Refining a helical minibinder against a thioredoxin family protein

The starting design is an 81-residue minibinder that lays its second and third helices against a thioredoxin family protein from Gammaproteobacteria. Nothing here is measured in the lab: the structures and the effect of every change are computed.

Target: MYKYLSNLLIFIISINGSADFIKLSPEDTLTIPLPLPYDEKIVTSVQMDTFINDSIAKEMQPVIIFGGNWCPDCRILEGTLQIQTIKEFLQEHYQIMHIDIGRYDRNMELMNHLNIESKKGVPRVVILNLKKEVLNSSTSSEWTSARERKQQEIFNYFQEYVIKN

Starting design: SLPPARDLSNDELLAVIEFLMQKLERTSENENAPIVAKQQLQEVKQASDDDAAERREQLWDLYAFLAQELEKNAERQQQAQ

Here is the predicted structure of the unmutated complex.
Amino acid sequence: MYKYLSNLLIFIISINGSADFIKLSPEDTLTIPLPLPYDEKIVTSVQMDTFINDSIAKEMQPVIIFGGNWCPDCRILEGTLQIQTIKEFLQEHYQIMHIDIGRYDRNMELMNHLNIESKKGVPRVVILNLKKEVLNSSTSSEWTSARERKQQEIFNYFQEYVIKN
Amino acid sequence: SLPPARDLSNDELLAVIEFLMQKLERTSENENAPIVAKQQLQEVKQASDDDAAERREQLWDLYAFLAQELEKNAERQQQAQ
Repeated sequence: MYKYLSNLLIFIISINGSADFIKLSPEDTLTIPLPLPYDEKIVTSVQMDTFINDSIAKEMQPVIIFGGNWCPDCRILEGTLQIQTIKEFLQEHYQIMHIDIGRYDRNMELMNHLNIESKKGVPRVVILNLKKEVLNSSTSSEWTSARERKQQEIFNYFQEYVIKN
Repeated sequence: SLPPARDLSNDELLAVIEFLMQKLERTSENENAPIVAKQQLQEVKQASDDDAAERREQLWDLYAFLAQELEKNAERQQQAQ
């Protein structure tokens, strides 16, 4: 009967494997009309730091998204984040701040304040942990191609960066 | 063959955009690009004319997006045999 114990351990390991993502259903479609989350405002580093500190005080991971309403990939990203299943997950784990970069002519220095390269290409997604460390510096531009991506891929990305206790 | 977009009035550029939008809807294999292009077209058409330079910039962005997506669609069709 020892063969069944070996098979049970393999099964347990498979259940505990990484990437057990919440799956979207066919009803989880892109939110229409697409939101307009960018507001043309100048944001100071103090305002961004206040948002980060307030998020962490609530035990929520800060997310900073740089973009503009003119940007098609920014619009697709936000429409995806507002899908009810995704929105509820994000509200449980994350606090999200949108920073309008205009035509790369405002707020660009805030990327350097977060210790990421200030460069063109939006949306730029920056995810922090509760110690103010950037988790996704190598993939902060992953969603500049959001028009080519499935909503499940975007949701998996945000599920992957949730910190566990 | 489209005239050089830099020489078009805003109304002429909008007409070109509407033509390219119809072509994108017929030829696109993914749903994201037509959805966002249609939304942005509707927004530009509903916008006030209070800032003609901003309106021009929005039209130009949408034209460039549509041209890029149609070029990608044509490349995919050439590679599909």

On binder helix 2, N32 rests against target I76 and R147 and hydrogen-bonds to Q151 and the backbone of A146, R147 and R149. Binder V36 nestles among target L34, P72, R75 and I76, with I35 and Q39 covering the neighbouring nonpolar loop. Helix 3 is largely electrostatic: its E57 and D61 pair with target R103, E69 with R147, and K72 and R76 with E148. Each step makes substitutions in the current lead, the best design so far, and is compared with it.

1. N32S, Q68E and E69D together are predicted to weaken binding sharply. Serine still reaches target Q151 but loses asparagine's hydrogen bonds to the target backbone, a plausible cost of the shorter side chain. E68 and D69 both form salt bridges with target R147, which do not rescue the variant. The starting design remains the lead.

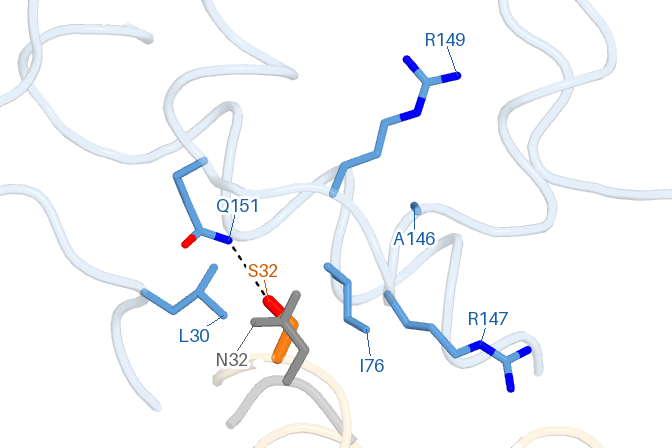
N32S near target I76, A146, R147, R149 and Q151, with the old side chain gray, the new one orange and the target's residues blue. Here and below, any dashes link polar atoms that lie close in one sampled model; a bond that most other predictions lack is treated as absent in the text.

2. Q39K, E43D and R76Y are predicted to impair binding severely. The variant cannot be placed reliably, so only the old contacts offer clues. Q39 lies against nonpolar target P33 and L34, where a charge may be unwelcome. Aspartate may fall short of E43's partner, target R75, and tyrosine cannot replace the salt bridge to target E148.

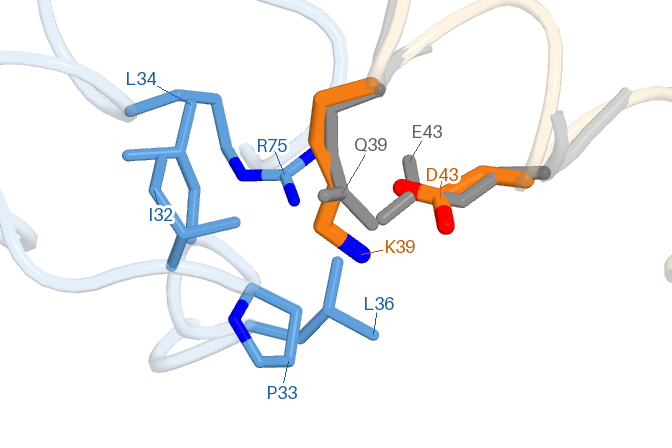
Q39K and E43D laid onto the earlier design's pose, beside target P33, L34 and R75.

3. With Q39R, E43D and K72Y, binding is predicted to weaken greatly, and the binder's position is uncertain. As in step 2, position 39 turns positive, the acid at 43 shortens, and a partner of target E148 disappears. The shared features are suspect, but cannot be separated.

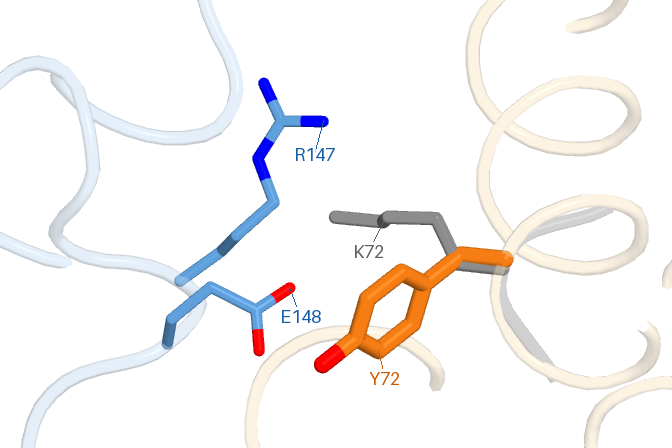
K72Y laid onto the earlier design's pose, beside target R147 and E148.

4. Combining E43K, E57V and E69G is predicted to impair binding heavily. No dependable complex emerges. The original glutamates pair with target R75, R103 and R147 respectively, so the variant probably suffers from stripping acids off an arginine-rich surface. Glycine may also loosen helix 3.

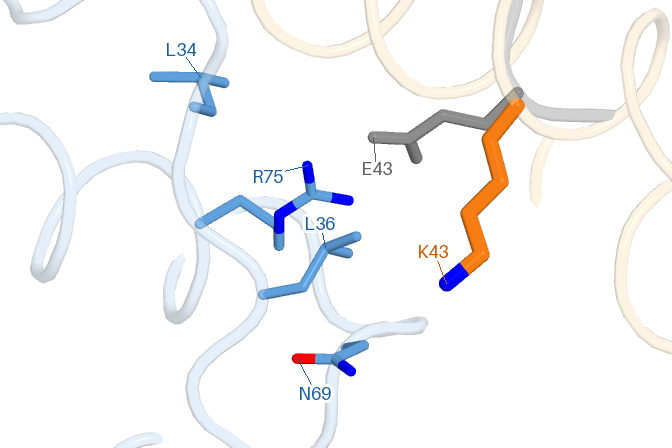
E43K laid onto the earlier design's pose, near target L34, L36 and R75.

5. N32I, Q39W and E43W are predicted to weaken binding drastically, leaving the docking unresolved. Isoleucine's side chain cannot make the hydrogen bonds of N32, and tryptophan cannot form a salt bridge with target R75. Hydrophobic bulk seems a poor trade for these polar contacts.

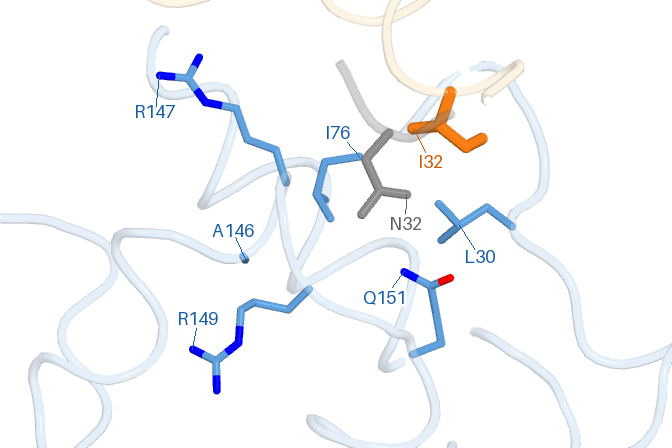
N32I with target I76, A146, R147, R149 and Q151.

6. The set I17L, N32S and R76A is predicted to impair binding. S32 still touches target I76 and R147 but makes no hydrogen bonds, and A76 gives up the salt bridge to target E148. Position 17 has no lasting target contact either way. A new hydrogen bond from binder N30 to the target R147 backbone may soften the loss, but the lead is unchanged.

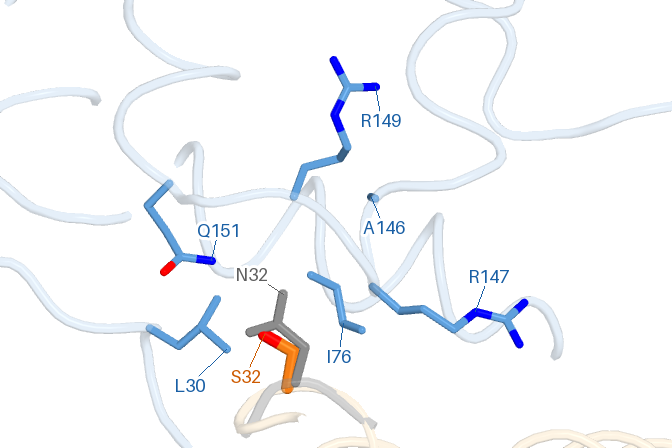
N32S beside target I76, R147 and Q151.

7. N32G, V36L and Q39W are predicted to weaken binding by a wide margin. Without a trustworthy complex, the cause is conjecture. Glycine removes the amide that ties position 32 to the target, while leucine may crowd the space valine fills beside target P72 and I76.

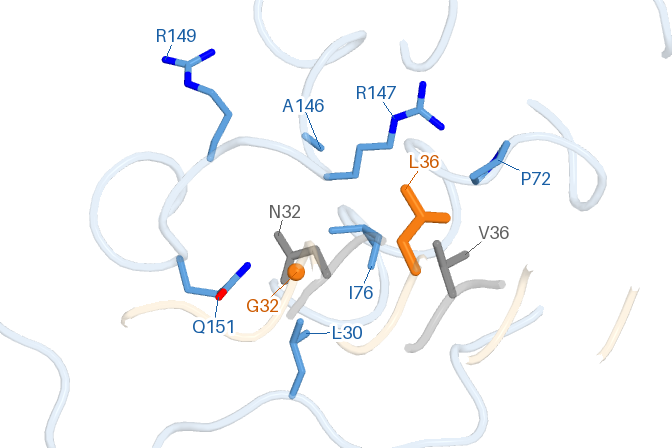
N32G and V36L with target P72, I76, R147 and Q151.

8. K23E, Q58L and R76K are predicted to impair binding. Positions 23 and 58 make no consistent target contact. Lysine keeps the charge at 76 but loses the bridge to target E148, perhaps because it is shorter than arginine. Elsewhere, binder Q40 loses its hydrogen bond to the target W70 backbone, while binder K38 and Q39 gain loop contacts. The starting design still leads.

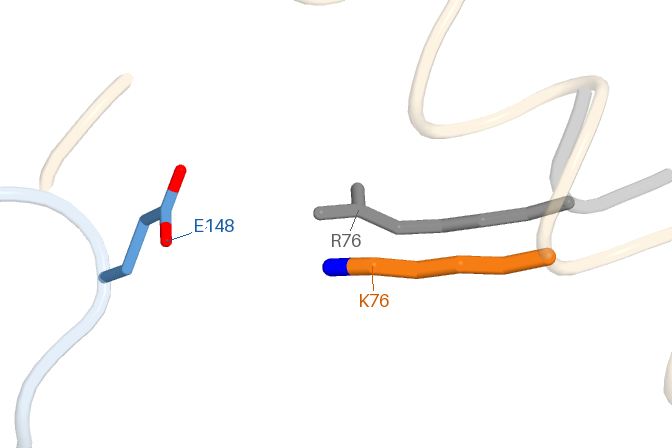
R76K beside target E148.

9. F19E, Q40M and A52P are predicted to improve binding, and this variant becomes the current lead. Methionine surrenders the hydrogen bond to the target W70 backbone and only grazes W70, P72 and R75. Positions 19 and 52 have no stable target contact before or after. The contacts do not explain the gain, and no single substitution can be credited.

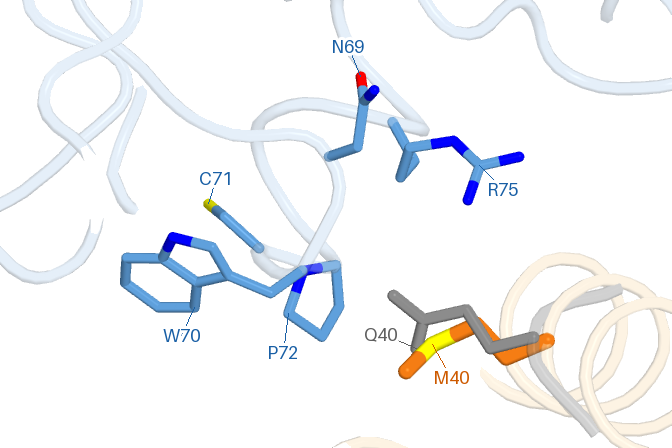
Q40M near target W70, P72 and R75.

10. Adding N30K, I35V and K72D is predicted to weaken binding. In the current lead, binder N30 hydrogen-bonds to the target R147 backbone; K30 trades that for a salt bridge with target E148, and N32 loses its own bond to R147. V35 still touches target L30. D72 replaces attraction to target E148 with like-charge proximity, a likely penalty. The step 9 design is retained.

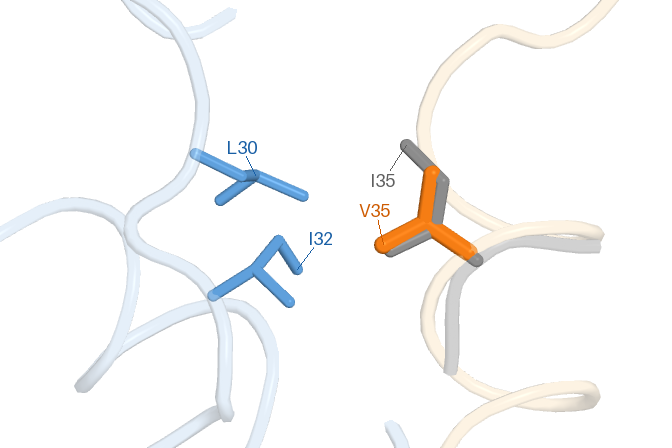
I35V beside target L30 and I32.

11. V36F, Q39M and E57A are predicted to impair binding substantially. Phenylalanine keeps target P72 and R75 but loses L34 and I76, suggesting that it fits less well than valine. M39 spreads further, onto target I32 and R75. Yet A57 loses the bridge to target R103, and the D61 and E43 salt bridges vanish too, as though the binder has shifted.

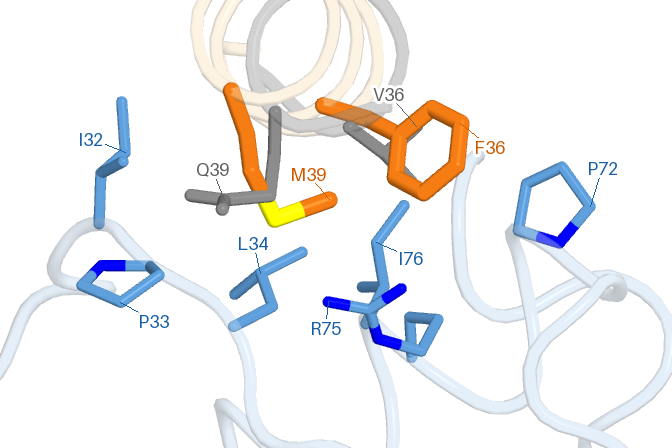
Q39M and V36F among target I32, P33, L34, P72, R75 and I76.

12. For V36F, F65M and K72W, binding is predicted to weaken markedly, with no clear placement of the binder. Besides enlarging position 36 again, the variant removes the ring lying against target P72 and R147 and the lysine paired with target E148. Any of these could matter.

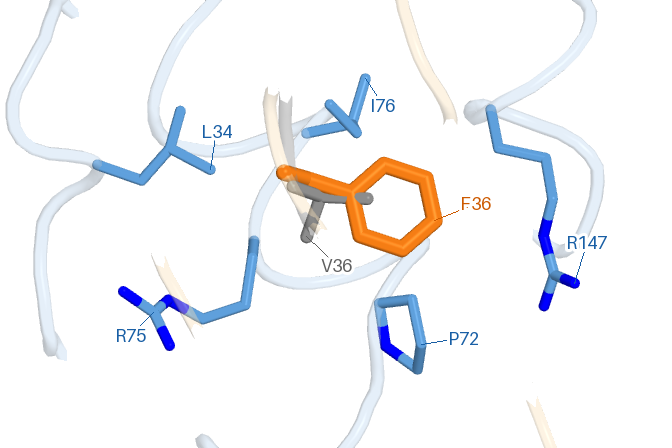
V36F laid onto the earlier design's pose, among target L34, P72, R75 and I76.

13. Q39V, E69Y and R76F are predicted to impair binding strongly. The modelled arrangement is unreliable, but neither aromatic can reproduce the old salt bridges to target R147 and E148. Valine may also be too short to cover target P33 and L34.

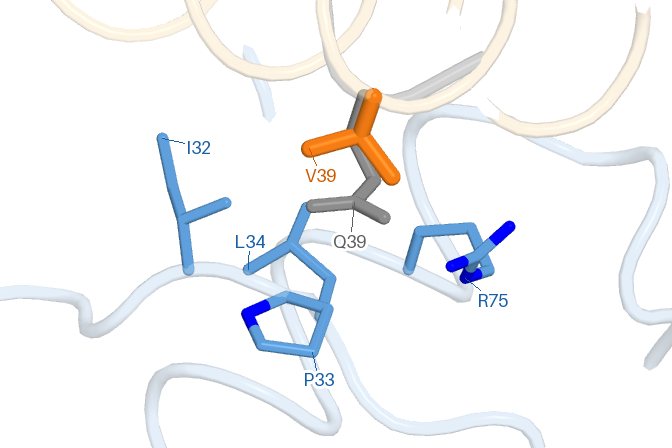
Q39V near target I32, P33, L34 and R75.

14. L20M, W60D and Q68E are predicted to strengthen binding, making this the current lead. E68 turns a hydrogen bond with target R147 into a salt bridge, while positions 20 and 60 make no persistent target contact. Charge pairing is an attractive explanation, though Q68E is never tested alone. Its presence in step 1 suggests that the loss there comes from N32S, E69D or both.

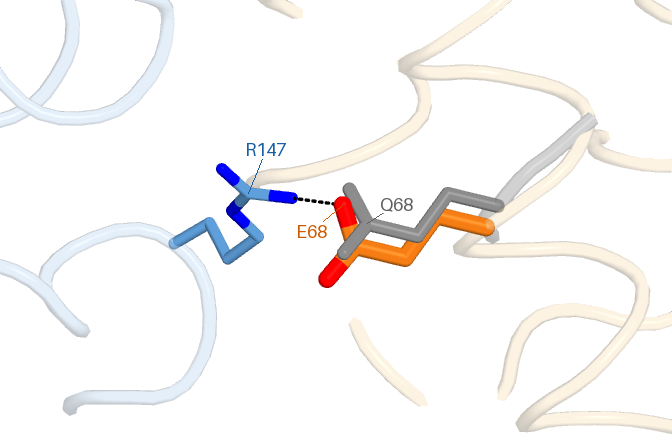
Q68E beside target R147.

15. Q22A, N32S and E69D are predicted to weaken binding steeply. S32 keeps the hydrogen bond to target Q151 but loses those to the backbone, and D69 no longer holds target R147. Position 22 has no regular target contact. Both variants combining N32S with E69D suffer large losses, although D69 keeps its bridge in step 1, so that broken bridge cannot be the whole explanation.

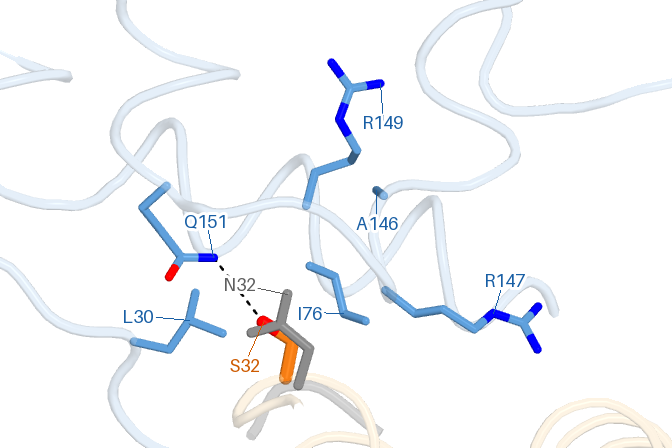
N32S with target I76, A146, R147, R149 and Q151.

The best design overall comes from step 14 and carries F19E, L20M, Q40M, A52P, W60D and Q68E. Its interface is confidently modelled, and it is predicted to bind more strongly than the start.

Final design: SLPPARDLSNDELLAVIEEMMQKLERTSENENAPIVAKQMLQEVKQASDDDPAERREQLDDLYAFLAEELEKNAERQQQAQ

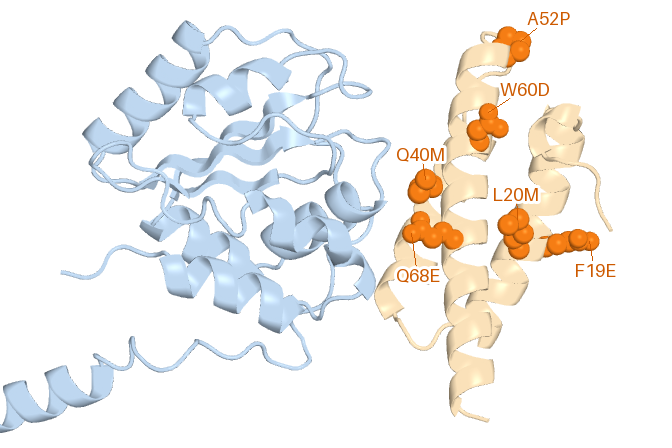
The final complex, with the target pale blue, the binder pale orange and side chains that differ from the start as orange spheres.

The predictions favor a binder with asparagine at 32, bonding to target Q151 and the backbone around R147, and a compact valine at 36 between target L34, P72 and I76. Binder I35, Q39 and F65 supply the surrounding packing, and methionine is accommodated at 40. Acids belong opposite the target's arginines: E43 at R75, E57 and D61 at R103, and E68 and E69 at R147. Binder K72 suits target E148; R76 is also kept in both improved designs, though its bridge is absent from the final model.

Since substitutions always come in groups, these preferences are inferences. The predictions argue against replacing N32, enlarging V36, putting positive or bulky residues at 39, shortening or removing the interface glutamates, and exchanging charged partners for aromatics.